# Nanobody swaps against a cyclophilin-like fold protein

The target is a cyclophilin-like fold protein from Gammaproteobacteria.

Target sequence: MYNIRITIGDRVVSACLEDSAATRDFMAQLPLNLDLEDYSATEKIAYLPHKLATDGAPSGINPEVGDVTYYAPWGNLALFYRDFGYSSGLVRLGRITGGLEHLGYRGSKLVKIERVPGN

Starting nanobody, numbered sequentially rather than by an antibody scheme: QLQLQESGPGLVKPSETLSLTCTVSGGSVSNSMYAWGWIRQPPGKGLEWIGHISFGGVTYYNPSLENRVTISVDTSKNQFSLKLSSVTAADTAVYYCARFGRYDLQGSHRGQGTLVTVSS

The two are predicted to dock like this:
């Protein structure tokens, strides 16, 4: 299990990620400064500098509120703040554990994503 | 108004590289809400998705073609391109450039299409 924080101005979103090929590749890229922007009023997305390995992942998922995911066809992190229908190519990385309400903004904000120190 | 226009040779010899360019007007290839790519229709057949490139630069290709396909973007010219290597007669088709929404492999906004014939 991996703990991360996403800093948006003076606000923090916390998440816990499963151990997988995708999450190991994601963690290896941190810390990152990325534009986190709204997509279709259901999710916030940020493009990663490097692809994640998706070996062993299902071909798709039904995302739920609080899911931390990766959309393989575009190479972006996706944070869901509303449920969405089945999405081929979407890989669950983990769950938001705190601060979900901070994803309610419109447009794009620069965020910092980093591993939580310790543990 | 978004417009996509294909350009490139209409005739390519077998074993050579098919090379096409799409010029985008009324929109930007740097738009983070879309991917840009190519679809083709062989004579008498349905549409076949070739691949696309996302804003982040991630390429995603049809597995049946992936070893021969390169898609790239030139943001300074607001263009993206297709290179398909080692062509055969089976690659004869109408080629469309397209804008792809998320979760969409149909490419709802396409150019007019350009016929490329592979012939010796």
């Amino acid at each position: 299990m991996y703990n991360i924080r996403i800093t948006i101005g003076d606000r923090v979103v916390s998440a816990c990620l499963e151990d997988s090929a995708a999450t190991r590749d994601f963690m290896a890229q941190l810390p990152l400064n990325l534009d986190l922007e709204d997509y279709s009023a259901t999710e916030k997305i940020a493009y990663l500098p490097h692809k994640l390995a998706t070996d062993g992942a299902p071909s798709g998922i039904n995302p739920e509120v609080g899911d931390v995911t990766y959309y393989a066809p575009w190479g972006n992190l996706a944070l869901f703040y509303r449920d969405f229908g089945y999405s081929s190519g979407l890989v669950r990385l983990g769950r938001i554990t705190g601060g979900l309400e901070h994803l309610g903004y419109r447009g794009s904000k620069l965020v910092k994503i980093e591993r939580v120190p310790g543990n | 108004q978004l417009q996509l226009q294909e350009s490139g040779p209409g005739l390519v010899k077998p074993s050579e590289t098919l090379s096409l360019t799409c010029t985008v007007s009324g929109g930007s290839v740097s738009n983070s809400m879309y991917a840009w790519g190519w679809i083709r229709q062989p004579p008498g057949k349905g549409l076949e998705w070739i691949g696309h490139i996302s804003f982040g630069g991630v390429t995603y290709y049809n597995p049946s073609l992936e070893n021969r396909v390169t898609i790239s973007v030139d943001t300074s010219k607001n263009q993206f391109s297709l290179k398909l290597s080692s062509v055969t007669a089976a690659d004869t088709a109408v080629y469309y450039c397209a804008r792809f929404g998320r979760y969409d492999l149909q490419g709802s906004h396409r150019g007019q299409g350009t016929l490329v014939t592979v012939s010796s």

Every structure and binding effect described here is computed, not measured.

## S32N and Y60H

What happens when the nanobody takes S32N in CDR1 and Y60H in CDR2?

Prediction: The mutant ranks lower than the starting design, which remains the incumbent. Binder Ser32 hydrogen-bonds to target Glu37 and has a backbone hydrogen bond with target Tyr47, while binder Tyr60 rests against target Pro73. The mutant cannot be placed reliably, so its contacts are unknown. The longer asparagine may disturb serine's bonding geometry, but either swap could be responsible.

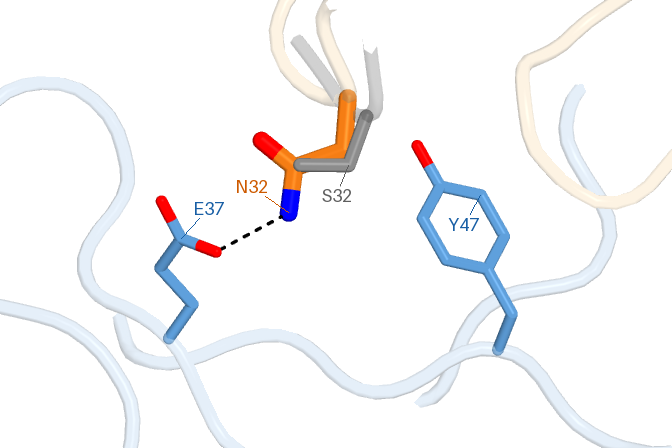
S32N beside target Glu37 and Tyr47, with the old side chain in gray, the new one in orange and target residues in blue. The close-ups each come from a single predicted structure, whose polar contacts are dashed; only those that persist from model to model count as bonds in the text.

## Y60D

How does Y60D fare on its own?

Prediction: It is predicted to improve binding, and this mutant becomes the incumbent. Binder Asp60 lies against target Pro73, as the tyrosine did, while binder Val58 loses its packing with target Lys51. These contacts do not explain the gain, though they show that touching the proline requires no aromatic ring.

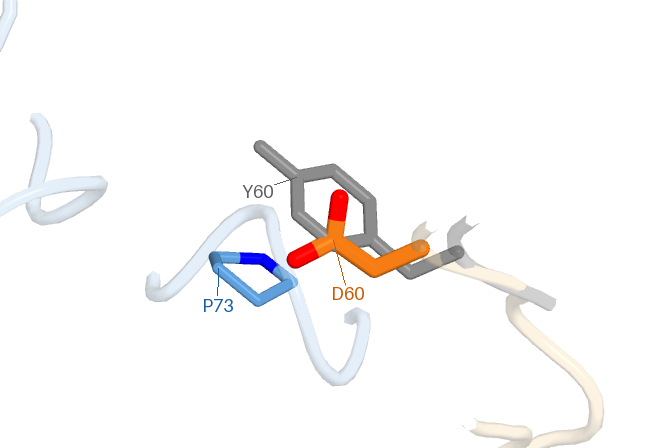
Y60D next to target Pro73.

## V58N and R102L

What comes of pairing V58N in CDR2 with R102L in CDR3?

Prediction: The pair is computed to be highly unfavorable and is dropped. In the incumbent, Val58 sits against target Trp74 and Gly75. Binder Arg102 lies among target Tyr39, Tyr71 and Trp74, with a backbone hydrogen bond to Tyr39 and a salt bridge to target Glu43. No dependable model of the new complex emerges. Leucine lacks arginine's reach and charge, and asparagine makes a nonpolar contact polar, so both are plausible costs.

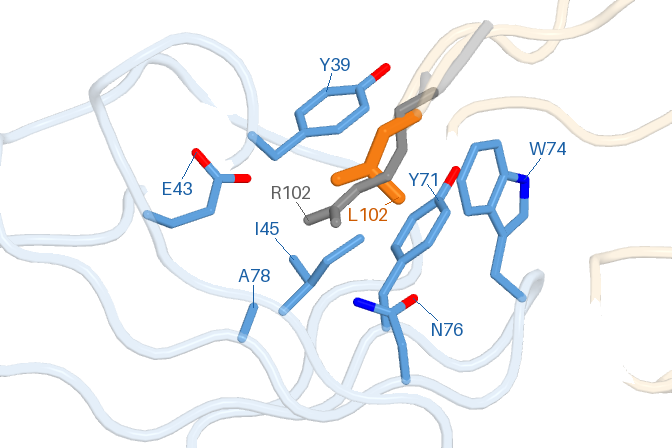
R102L among target residues including Tyr39, Glu43, Tyr71 and Trp74.

## S32I

What does S32I do in CDR1?

Prediction: This mutant ranks far lower, so Ser32 stays. The serine bonds with target Glu37 and, through the backbone, Tyr47, whereas the isoleucine's position is uncertain. Isoleucine has no hydroxyl to offer the glutamate, and its branched bulk may also push the backbone away. That suggests a need for something small and polar here.

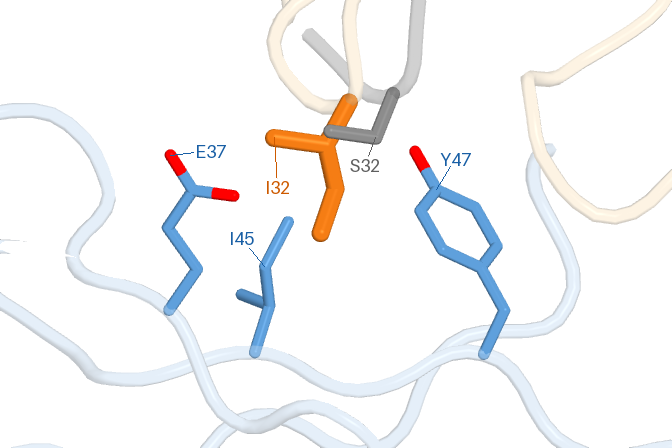
S32I with target Glu37, Ile45 and Tyr47.

## F55H and D60S

Where does a mutant with F55H and D60S, both in CDR2, rank?

Prediction: It ranks about level with the incumbent, which is kept. Binder His55 leans on target Tyr47 just as Phe55 does. Binder Ser60 preserves the contact with target Pro73 and adds a hydrogen bond to its backbone, with no net benefit for the pair. Both swaps may be tolerated, or their effects may cancel.

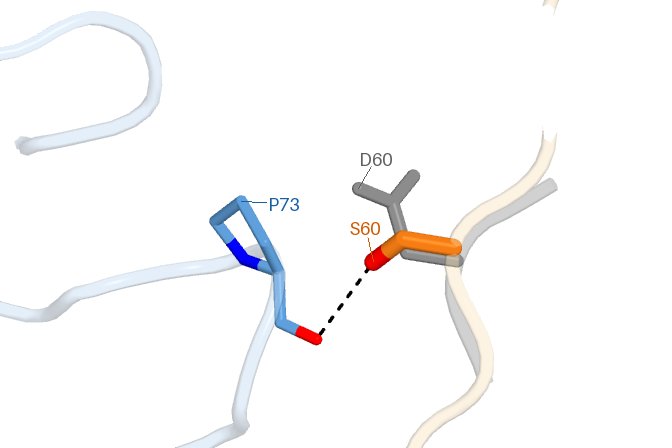
D60S beside target Pro73.

## G56Y and D60W

What follows when G56Y and D60W add aromatic rings to CDR2?

Prediction: They are predicted to impair binding severely, and neither is retained. Binder Gly56 only grazes target Tyr47, and binder Asp60 meets target Pro73. The mutant has no trustworthy placement. Either ring might crowd the interface, and replacing glycine could strain the CDR2 turn, but these effects cannot be separated.

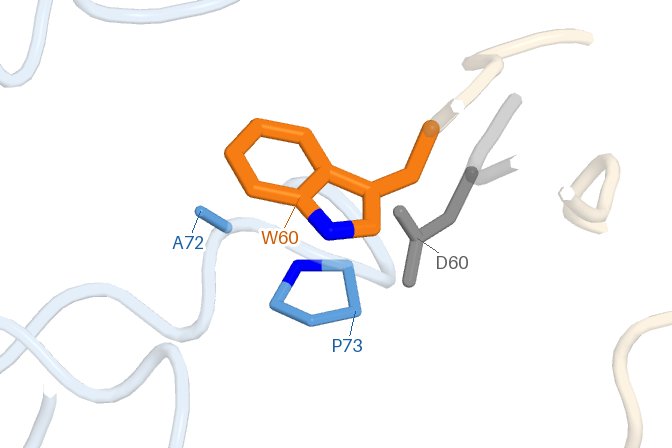
D60W near target Ala72 and Pro73.

## G101F and R102Q

How does the design respond to G101F and R102Q in CDR3?

Prediction: The combination is computed to be favorable and joins Y60D in the incumbent. Binder Phe101, like the glycine before it, only brushes target Tyr39 and Trp74. Binder Gln102 keeps the backbone hydrogen bond to target Tyr39 and the packing with Tyr39, Tyr71 and Trp74, while trading the salt bridge to target Glu43 for a hydrogen bond to target Asn76.

Elsewhere, binder Met33 gains a backbone hydrogen bond to target Tyr39, and binder Val58 again meets target Lys51. Neither swap can take sole credit, but a positive charge at position 102 appears dispensable.

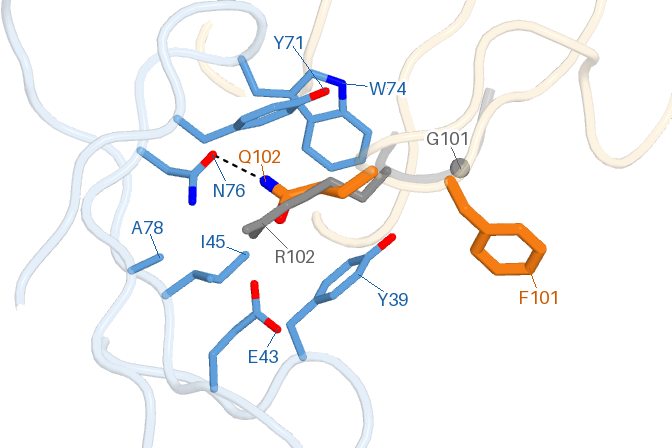
G101F and R102Q with target residues including Tyr39, Glu43, Tyr71, Trp74 and Asn76.

## A35D and S54R

What is the effect of A35D in CDR1 together with S54R in CDR2?

Prediction: The mutant ranks far lower and is set aside. Binder Ala35 and Ser54 both nestle against target Trp74, and the serine also hydrogen-bonds to its backbone. Where their replacements would sit is unresolved. Larger, charged side chains probably fit poorly beside the tryptophan, where they would have to shed water, though the blame cannot be divided.

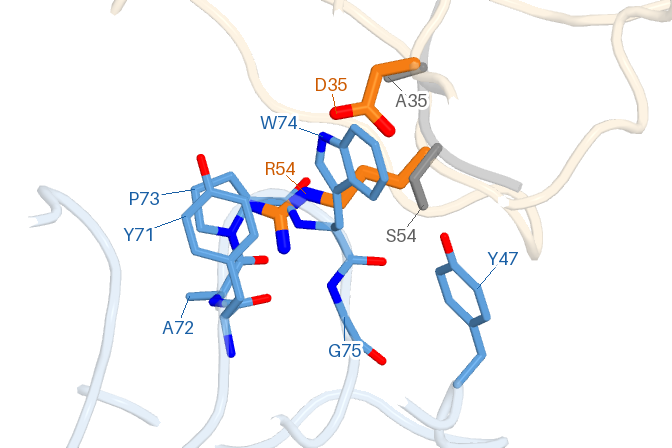
A35D and S54R, overlaid on the earlier design's pose, near target residues including Pro73, Trp74 and Gly75.

## A35D and Y103R

What if A35D comes with Y103R in CDR3 instead?

Prediction: This pairing is predicted to impair binding greatly, leaving the incumbent unchanged. Binder Tyr103 fits against target Glu43, Tyr71, Phe84 and Ser87, with a hydrogen bond to Glu43 and a backbone one to Tyr71. The mutant yields no convincing complex. Arginine could in principle pair with the glutamate, but may not fill the ring's place. Since A35D is also present, the loss cannot be assigned to Y103R.

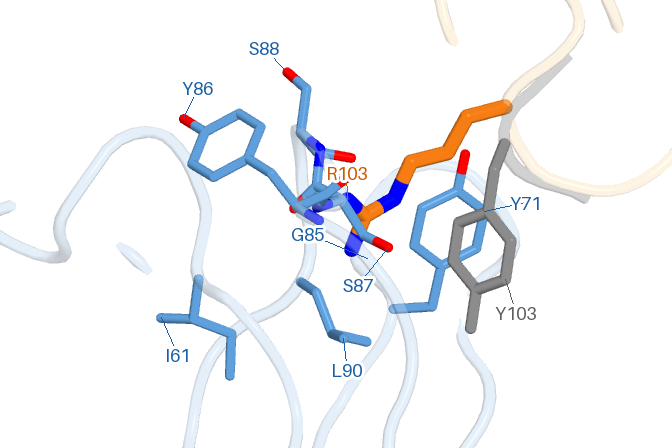
Y103R, superimposed on the earlier design's pose, with target residues including Tyr71, Ser87 and Leu90.

## M33F and G56M

How do M33F in CDR1 and G56M in CDR2 perform together?

Prediction: They are computed to be strongly unfavorable and are not carried forward. Binder Met33 lies along target Glu37 and Tyr39, with a backbone hydrogen bond to the latter, while binder Gly56 hardly reaches target Tyr47. Without a reliable structure, the cause is conjecture: a rigid ring may not fit against that target strand, or position 56 may not accept a large side chain.

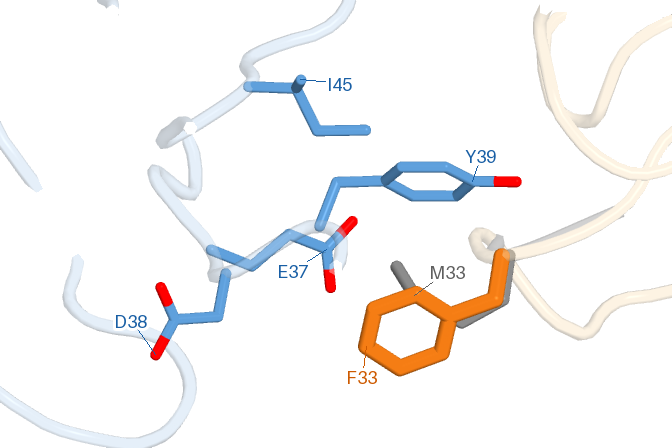
M33F alongside target Glu37, Asp38, Tyr39 and Ile45.

## S54Y and Y103E

What results from S54Y in CDR2 plus Y103E in CDR3?

Prediction: The mutant ranks much lower, and the incumbent holds. The swaps remove both the small serine that bonds to the backbone of target Trp74 and the ring that meets target Tyr71 and Phe84. The new contacts cannot be determined. Binder Glu103 might repel target Glu43, and binder Tyr54 might be too large beside the tryptophan, but neither is tested alone.

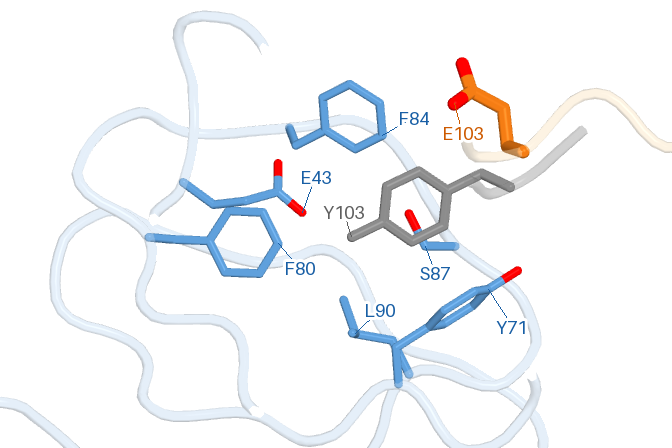
Y103E, placed on the earlier design's pose, among target residues including Glu43, Tyr71, Phe84 and Ser87.

## Q102F

What does the single CDR3 swap Q102F bring?

Prediction: It is predicted to impair binding sharply, so Gln102 remains. The glutamine runs among target Tyr39, Tyr71 and Trp74 and hydrogen-bonds to target Asn76, whereas the mutant finds no well-defined position. Aromatic neighbors do not guarantee room for another ring, and this space probably suits a slender, flexible chain.

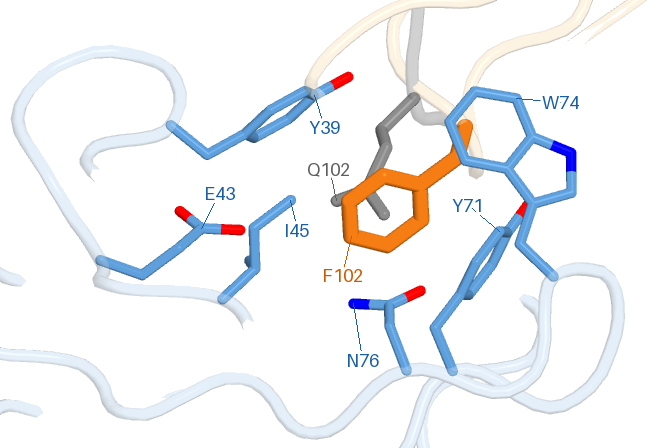
Q102F amid target residues including Tyr39, Tyr71, Trp74 and Asn76.

## D60Q

How does D60Q in CDR2 compare with the incumbent?

Prediction: It ranks lower, and Asp60 is kept. Both side chains touch target Pro73, so the contacts offer no explanation. Because aspartate also outranks tyrosine, and serine holds level in a double mutant, a short side chain may be preferred here.

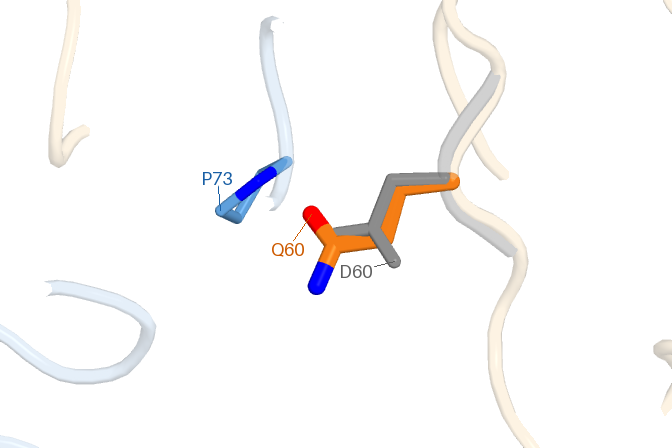
D60Q with target Pro73.

## S54K

What happens with S54K alone in CDR2?

Prediction: The swap is computed to be very unfavorable and is discarded. Binder Ser54 tucks against target Trp74 and bonds to its backbone, while the lysine mutant cannot be positioned with confidence. A long, charged chain seems unable to reproduce that close fit. This agrees with the arginine and tyrosine mutants, and here no second swap clouds the result.

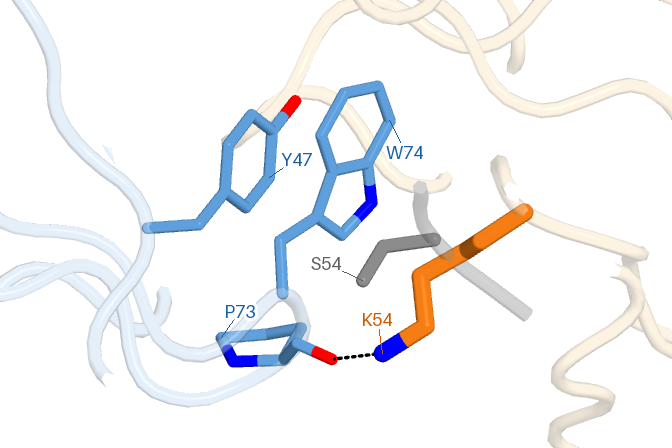
S54K near target Tyr47, Pro73 and Trp74.

## G56W and Q102T

Where do G56W in CDR2 and Q102T in CDR3 leave the design?

Prediction: The mutant ranks far lower, and neither swap is adopted. Binder Gly56 skims target Tyr47, and binder Gln102 reaches past the target's aromatic residues to Asn76. The mutant's arrangement is uncertain. Threonine may be too short and branched for that space, or tryptophan may distort CDR2.

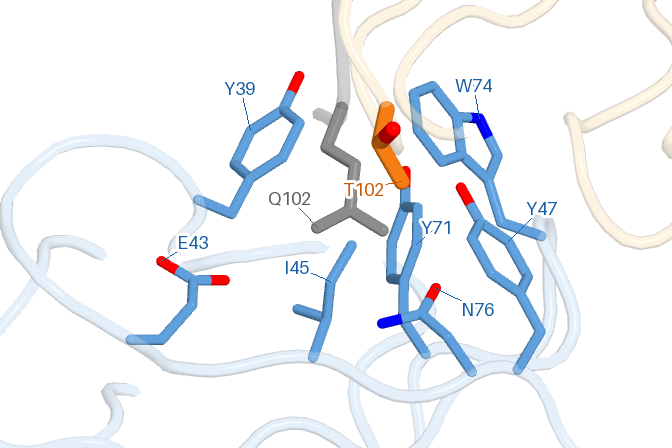
Q102T, mapped onto the earlier design's pose, with target residues including Tyr39, Tyr71, Trp74 and Asn76.

## M33L and Q102M

What is the outcome of M33L in CDR1 with Q102M in CDR3?

Prediction: The pair is predicted to improve binding, making this mutant the incumbent. Binder Leu33 still rests on target Tyr39, but gives up the backbone hydrogen bond there and the contact with target Glu37. Binder Met102 retains its own backbone bond to Tyr39 and the packing with target Tyr39, Tyr71 and Trp74. It loses the hydrogen bond to target Asn76 and now reaches target Ile45. A flexible, nonpolar chain plausibly suits this largely hydrophobic patch, although neither swap is isolated.

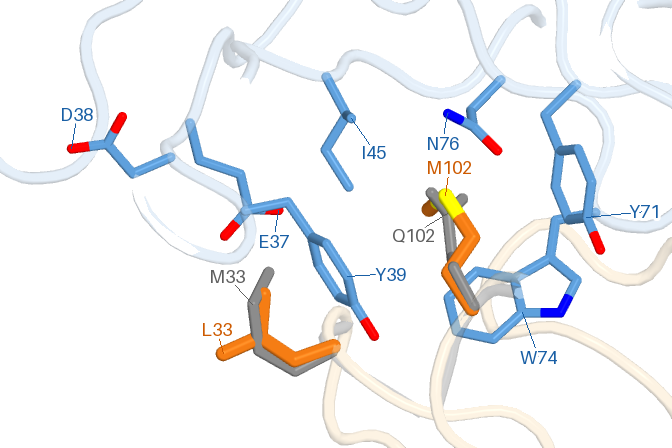
M33L and Q102M with target residues including Glu37, Tyr39, Ile45, Tyr71 and Trp74.

## The design with M33L, Y60D, G101F and R102M

The best design overall carries these swaps relative to the start. It ranks far higher than the starting nanobody, and its interface is modelled with confidence.

Final sequence: QLQLQESGPGLVKPSETLSLTCTVSGGSVSNSLYAWGWIRQPPGKGLEWIGHISFGGVTDYNPSLENRVTISVDTSKNQFSLKLSSVTAADTAVYYCARFFMYDLQGSHRGQGTLVTVSS

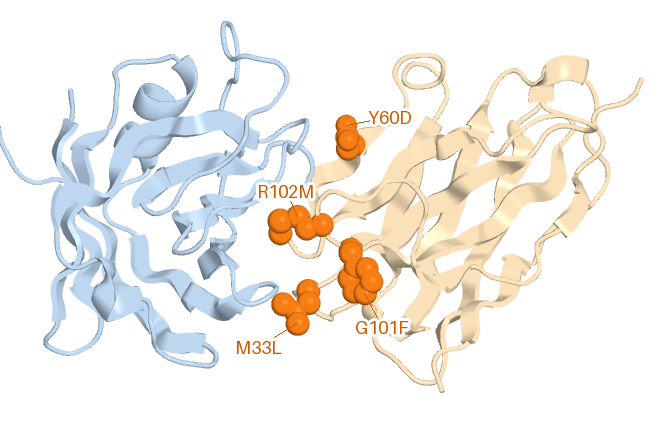
The whole final complex, with the target in pale blue, the binder in pale orange and side chains that differ from the start as orange spheres.

## What does this target want from a binder?

The predictions favor a CDR3 that fits among the target's aromatic residues. Binder position 102 does best with a long, flexible chain against target Tyr39, Tyr71 and Trp74, with methionine in the top design. Binder Tyr103 supplies both ring packing and a hydrogen bond to target Glu43, though it is only ever replaced in double mutants.

They also favor small residues at close contacts: binder Ser32 by target Glu37 and Tyr47, and binder Ser54 and probably Ala35 by target Trp74. Position 60 appears to prefer a short, polar residue such as aspartate beside target Pro73. Binder Leu33, Val58 and a ring at position 55 complete the modelled packing.

The clearest things to avoid are isoleucine at binder position 32, lysine at 54 and phenylalanine at 102, with a smaller predicted penalty for glutamine at 60. Large residues at 56 and charges at 35 or 103 also look risky, on the weaker evidence of paired swaps.